# Minibinder variants against a Burkholderia Mor domain protein

Target, a Mor transcription activator domain-containing protein from Burkholderia (possibly one domain of it): MNDDLRDVQHLFPPLAKTLVRLIGMDATLTLIEKMGGRKFPIPFRKNRHGEARFEELAEVIGHTAAANLCKVFGGEDLEIPICWKAKRELVFRRMRREFDHITREHSSNYAVAKLVLKFGTTDRQVRRILGTDNNTCDTADNQSSLF

Starting design, a 94-residue minibinder: SLRRKIRRARRQVKKAERLIKQFKKAKSLKAKLAILIAVLAALAGGDGRLRRKVRRARRMRPTKRNVRRNERLAERNYYRVKTQLRADKVKLLQ

A model of the two together, with the target as the first chain:
Amino acid sequence: MNDDLRDVQHLFPPLAKTLVRLIGMDATLTLIEKMGGRKFPIPFRKNRHGEARFEELAEVIGHTAAANLCKVFGGEDLEIPICWKAKRELVFRRMRREFDHITREHSSNYAVAKLVLKFGTTDRQVRRILGTDNNTCDTADNQSSLF
Amino acid sequence: SLRRKIRRARRQVKKAERLIKQFKKAKSLKAKLAILIAVLAALAGGDGRLRRKVRRARRMRPTKRNVRRNERLAERNYYRVKTQLRADKVKLLQ
């Protein structure tokens, strides 16, 4: 079973959800992949510099998507989402599926030990992800500090 | 109307951004807190809960703790307003 950001859209940050509505899922995912974490000044398309900037954007996401982005967000510096919460959840889902698979034939402790090695993390981290540890993640997606 | 909502939010965000520039230049805790109160007031609009927090902040002593508290509150509300503004702009296009 392939892990796909489309399956975890509910974990997208608000700007990513807004982008999906404006330019569609495929263009949004391409933008995240190619430019995630970058602050990109969206042009007004009022002069040669703005048109050059538009063409750079269009090369990444296509002319229609780029035009819509400029129409709505022209003049804004957009911080392109990295969607790390959504990406992290996909890793967690894979780990849980592998735990379920391993524990069909082996103990939970054995499965945790294998997952520690496979995912390159700690016993505590694995147990937390599997729900045997009462931890929560409070880290916000990529929002710049204002102060 | 949606257009009116967008215009109001744009003005709120613009004013908040100007005040945040002033905050970064402020040297004293008193000045910093005063500016944060102004940011919160600009973002409040018709939000009764945020208005109450503005009134509460006006009574606070200018301590490091109170400045940090209001920084976090201002940051949360700035991004709340900006996020809704972006969503409304997309809705207006459609």

The site on the target comprised helical residues (Pro14, Leu15, Thr18, Arg21, Leu22, Val72, Phe73), strand residues (Lys39 and Gly75 through Glu79) and loop residues of the C-terminal tail (Ser144, Leu146, Phe147). All structures and binding outcomes here were predicted by computation, and none was measured. Each design was made from the running best, initially the starting design, which had no reliable placement on the target. Edited residues always belong to the binder.

Design 1. Phe23 to Tyr, in helix 1, left predicted binding about the same. The edit added a hydroxyl to an aromatic ring, but neither version could be placed with confidence, so there were no contacts to compare.

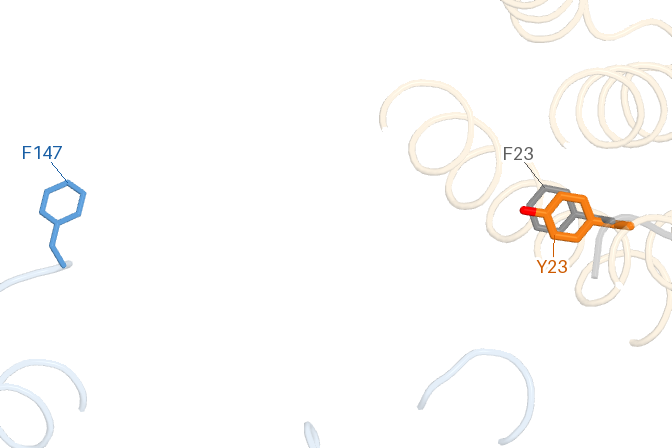
Phe23 to Tyr, with the old side chain in gray, the new one in orange and target Phe147 in blue. Only one of the repeated predictions is pictured each time, with dashes for its possible hydrogen bonds; only those that persist from model to model count as bonds in the text.

Design 2. With Glu71 to Asp and Arg86 to Lys, both in helix 4, the binder was predicted to bind worse. Each edit kept the charge on a smaller side chain. No trustworthy complex was available to explain the decline or assign it to either edit.

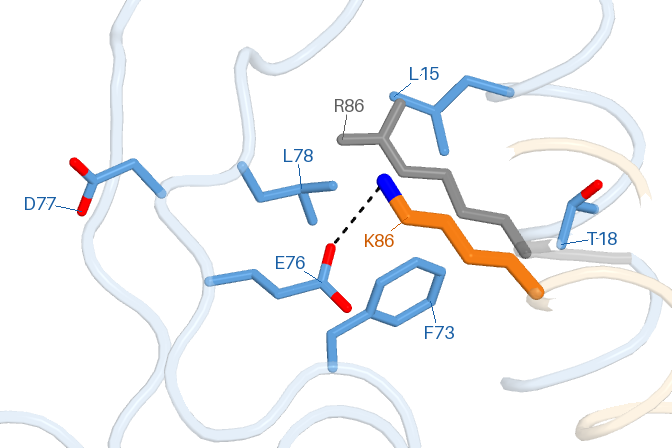
Arg86 to Lys, with target residues including Phe73, Glu76 and Leu78.

Design 3. Glu75 to Thr, in helix 4, was predicted to be tolerated, without gain. A small polar residue replaced an acid, and the binder's position remained uncertain.

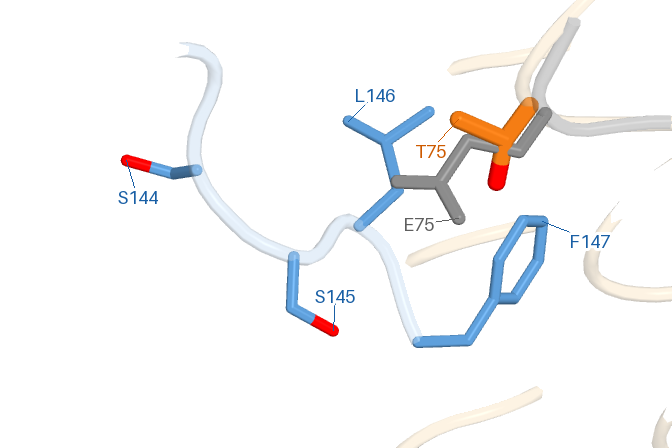
Glu75 to Thr, with target Ser144 through Phe147.

Design 4. Glu75 to Arg made no appreciable difference to predicted binding. Reversing the charge did no more to settle the binder than removing it, suggesting that this acid was not the main obstacle.

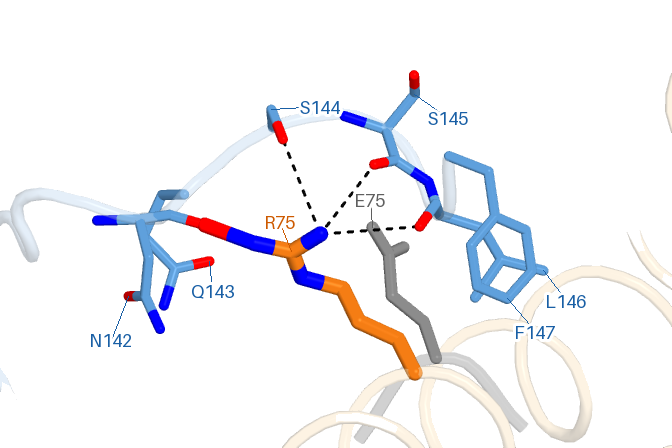
Glu75 to Arg, with target Asn142 through Phe147.

Design 5. Glu75 to Leu and Val90 to Tyr, both in helix 4, were together predicted to be damaging. One removed a charge and the other added aromatic bulk, but no dependable contacts showed which mattered. The starting design remained the running best.

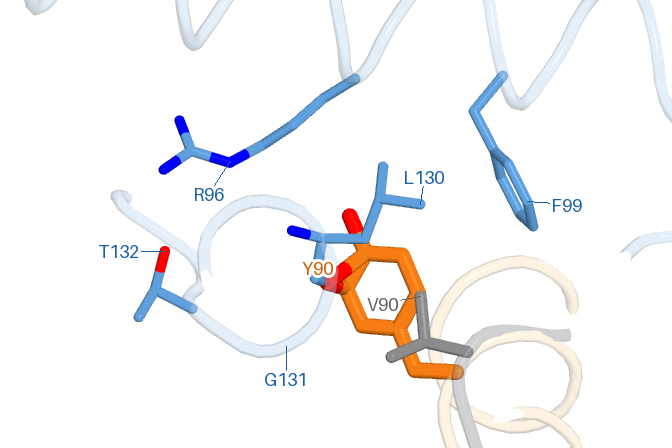
Val90 to Tyr, with the old binder laid onto the new pose and target residues including Arg96, Phe99 and Leu130.

Design 6. Arg86 to Leu, in helix 4, was predicted to be advantageous. The binder now took a defined position, with Leu86 resting against target Phe73 and Glu76. A hydrophobic side chain probably suited the phenylalanine ring better than charged arginine or the lysine in design 2, despite the acid nearby. This became the running best.

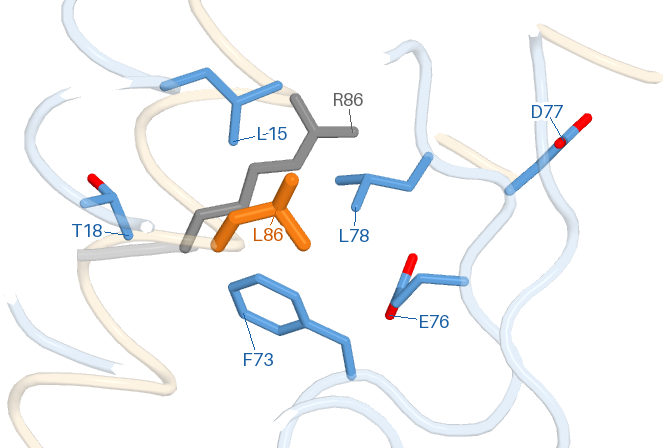
Arg86 to Leu, with target residues including Leu15, Phe73 and Glu76.

Design 7. With Thr83 to Asp and Lys91 to Asp, both in helix 4, the modelled interface improved greatly. Residue 83 lay against target Pro14 before and after. Lys91 had lacked a consistent partner, whereas Asp91 formed a salt bridge with target Arg21, against which binder Val90 now also packed. The binder lost a hydrogen bond from its Tyr79 to the backbone of target Ser144, and a salt bridge from its Lys82 to target Glu76. Offering Arg21 an opposite charge plausibly drove the gain, though neither edit was tested alone. Both joined Leu86 in the running best.

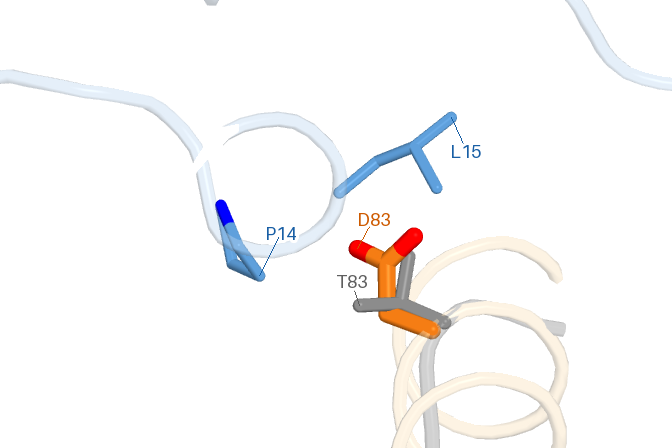
Thr83 to Asp, with target Pro14 and Leu15.

Design 8. Glu71 to Trp was predicted to be neutral and was not kept. Both side chains leaned on target Phe147, so the large indole apparently added little to an existing contact.

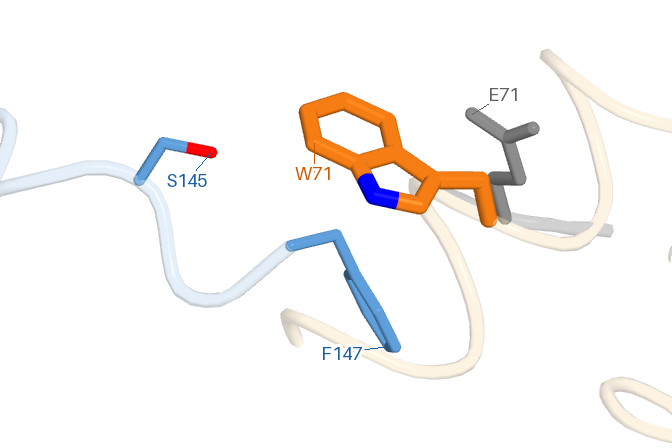
Glu71 to Trp, with target Ser145 and Phe147.

Design 9. After Ala87 to Ser, in helix 4, the binder was predicted to bind about as well as before. Alanine had only grazed target Thr18 and Arg21, while serine hydrogen-bonded to Arg21 through both backbone and side chain. Such bonds may only repay the cost of taking polar groups out of water. The running best kept alanine.

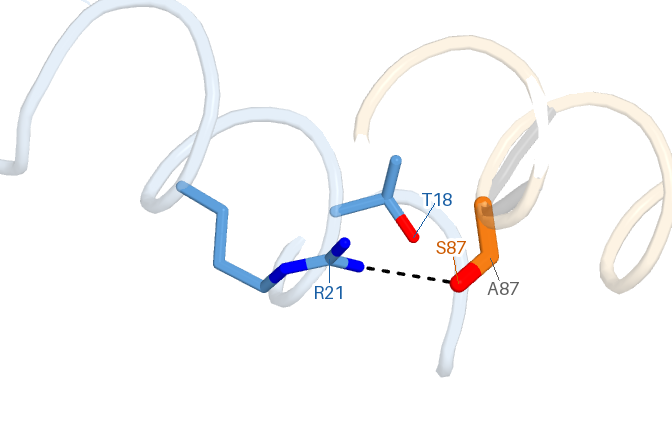
Ala87 to Ser, with target Thr18 and Arg21.

Design 10. Glu75 to Lys with Lys89 to Leu, both in helix 4, was predicted to be tolerated but no better. Residue 75 kept its contact with target Phe147 and lost Leu146. Residue 89 stayed against target Phe73 but gave up its salt bridge to Glu76, which paired with binder Lys82 instead, perhaps in compensation. Binder Leu36 also left target Phe147, and binder Lys24 approached the like-charged target Lys39. Neither edit was retained.

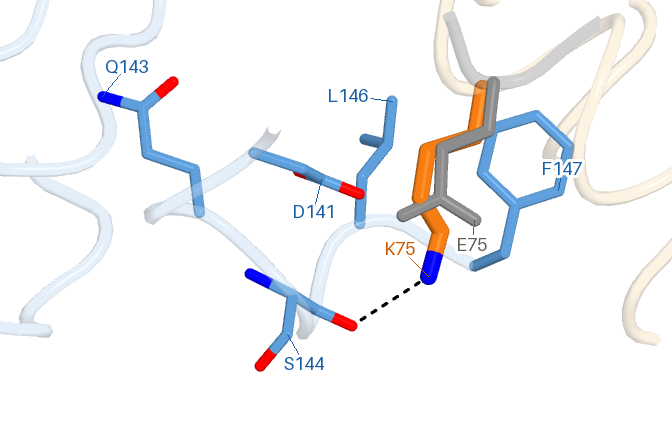
Glu75 to Lys, with target residues including Asp141, Leu146 and Phe147.

Design 11. On changing Lys89 to Ile, the modelled interface deteriorated sharply. Contact with target Phe73 survived, and the salt bridge to Glu76 did not. That loss alone seemed insufficient, since Leu89 had also lacked the bridge. Isoleucine's β-branched shape may have fitted the helix less well, or design 10 may have been rescued by its Lys82 bridge.

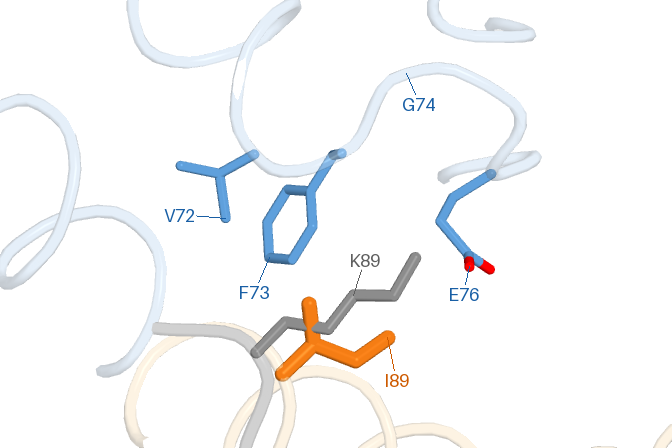
Lys89 to Ile, with target Val72, Phe73, Gly74 and Glu76.

Design 12. Ala87 to Leu was predicted to be severely damaging. Alanine had lightly brushed target Thr18 and Arg21, and with leucine the binder could no longer be placed reliably. Given that serine was tolerated, there was probably room only for a small residue.

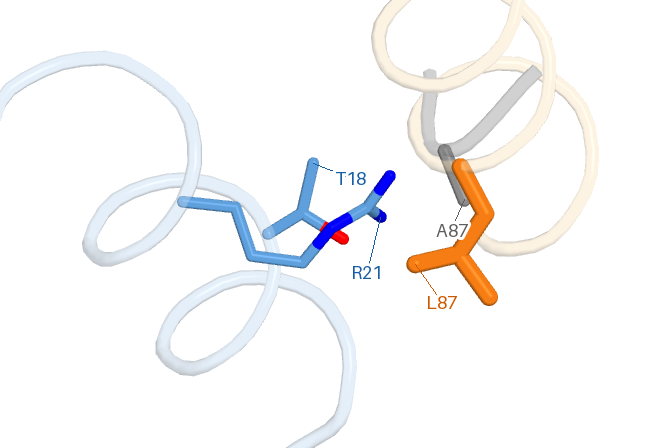
Ala87 to Leu, laid onto the earlier design's pose, with target Thr18 and Arg21.

Design 13. Phe23 to Tyr together with Glu75 to Val left predicted binding essentially unchanged. Both positions still touched target Phe147, although residue 75 lost Leu146. As in design 10, that contact appeared dispensable. Neither edit was carried forward.

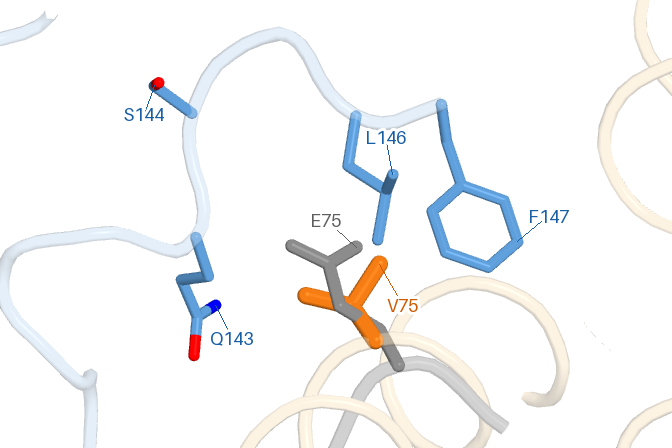
Glu75 to Val, with target Gln143, Ser144, Leu146 and Phe147.

Design 14. Leu36 to Ser, in helix 2, was predicted to be tolerated, leaving the running best in place. The smaller, polar residue gave up leucine's contact with target Phe147, and binder Glu75 also lost touch with that residue. Some of the packing around the tail therefore seemed to contribute little.

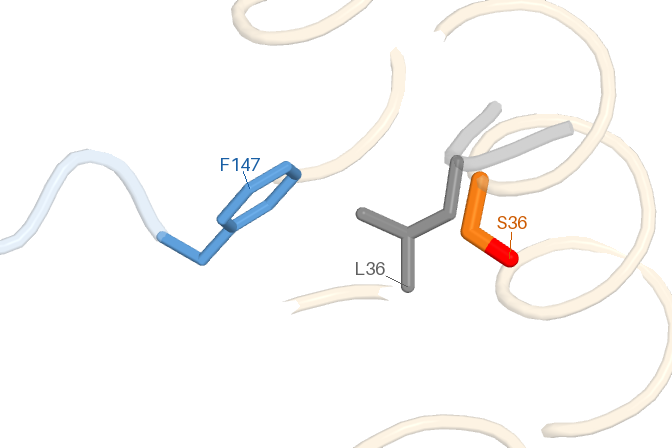
Leu36 to Ser, with target Phe147.

Design 15. With Lys24 to Phe, in helix 1, the binder was predicted to bind far worse. Lysine had made only glancing contact with target Leu146, yet the variant had no dependable placement. That slight contact did not explain so large an effect.

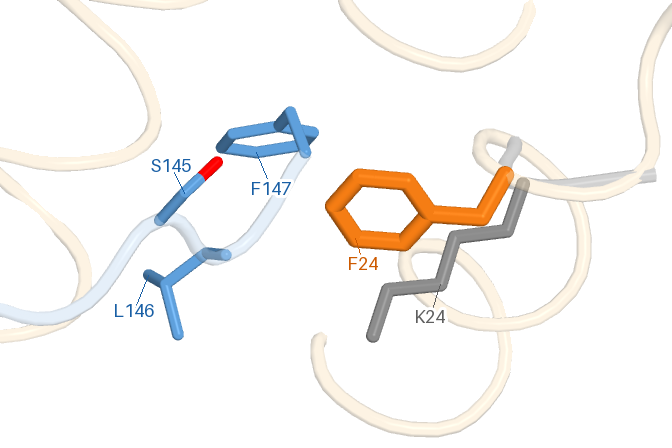
Lys24 to Phe, laid onto the earlier design's pose, with target Ser145, Leu146 and Phe147.

Design 16. Lys14 to Arg in helix 1 and Asp91 to Glu in helix 4 were jointly predicted to be highly damaging. Lys14 had skimmed target Gly75 and Asp77, and Asp91 had paired with target Arg21. Afterwards the binding arrangement was uncertain. Both charges were preserved, so side-chain length or shape probably mattered at one or both positions.

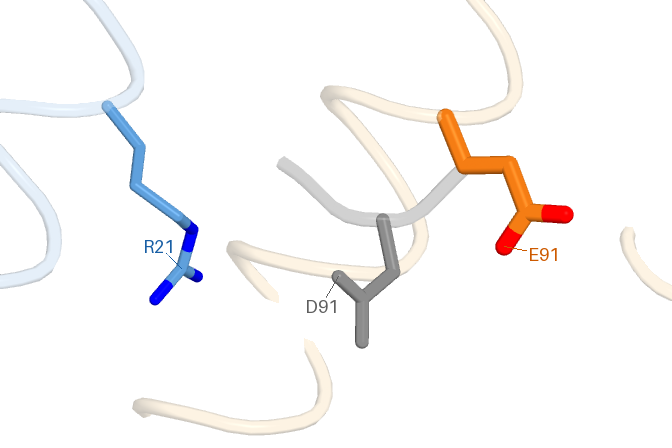
Asp91 to Glu, with target Arg21.

Design 17. Lys24 to Leu, combined with Tyr79 to Gln in helix 4, gave a design predicted to bind much worse. Tyr79 had hydrogen-bonded to target Glu79 and rested on Leu146, and the variant yielded no credible complex. Losing the ring could have been costly, but replacing Lys24 alone had been damaging in design 15, so either edit could have been responsible.

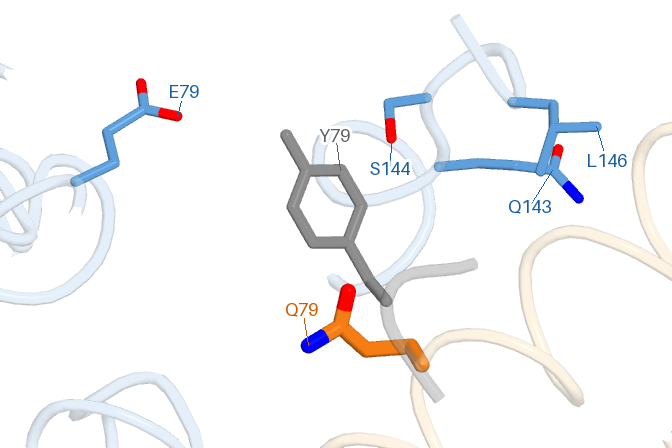
Tyr79 to Gln, with target Glu79, Gln143, Ser144 and Leu146.

Design 18. With Leu85 to Tyr, in helix 4, the binder was predicted to bind better. Leucine had scarcely reached target Glu76, whereas tyrosine packed against it and formed a hydrogen bond, probably helped by its longer reach and hydroxyl. Binder Lys14 gained a salt bridge to Glu76 and a hydrogen bond to the backbone of target Gly75. In exchange, binder Arg10 lost its bridge to Glu76, binder Lys89 left target Phe73, and binder Lys24 neared target Lys39. This became the running best.

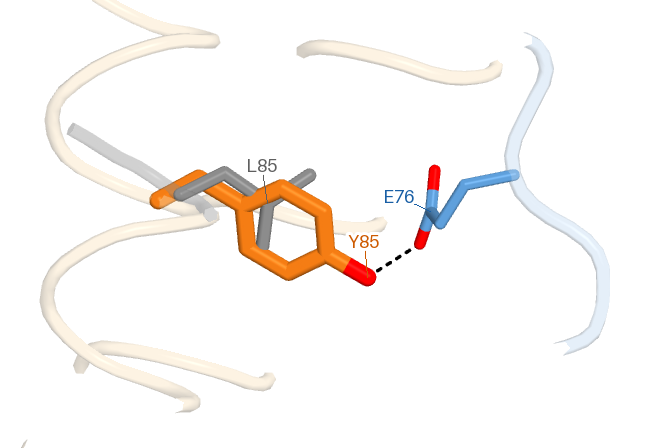
Leu85 to Tyr, with target Glu76.

The best overall was design 18, carrying Thr83 to Asp, Leu85 to Tyr, Arg86 to Leu and Lys91 to Asp. Its interface was modelled with confidence, and it was predicted to bind far better than the start.

Final sequence: SLRRKIRRARRQVKKAERLIKQFKKAKSLKAKLAILIAVLAALAGGDGRLRRKVRRARRMRPTKRNVRRNERLAERNYYRVKDQYLADKVDLLQ

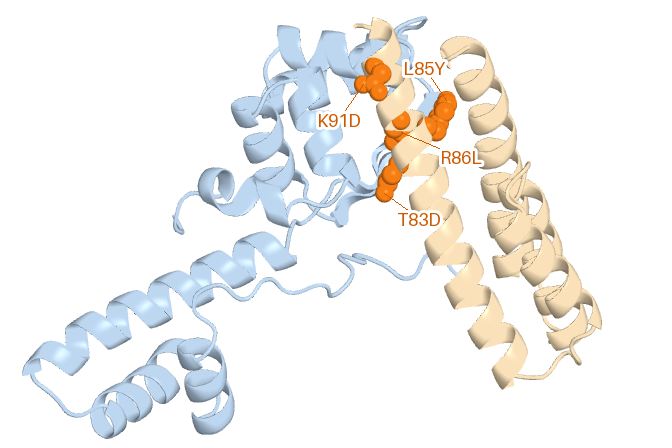
The final complex, with the target in pale blue, the binder in pale orange and side chains that differ from the start as orange spheres.

For this target, the predictions favored an interface carried by the later turns of binder helix 4. Its hydrophobic center was Leu86 against target Phe73, with binder Val90 against target Thr18, Arg21, Leu22 and Phe73. Around it, they favored a short acid at binder position 91 facing target Arg21, introduced together with Asp83 beside target Pro14, and a small residue at binder position 87. Target Glu76 was best served by hydrogen-bond donors and positive charges, supplied by binder Tyr85, Lys14 and Lys89. Binder positions 23, 36, 71 and 75, around target Phe147, accepted varied side chains without gain.

The predictions argued against a positive charge at binder position 86, bulk at 87, isoleucine at 89 and phenylalanine at 24. Less certainly, because those edits came in pairs, they also favored leaving binder Lys14, Tyr79 and Asp91 as they were, even where a replacement kept the charge.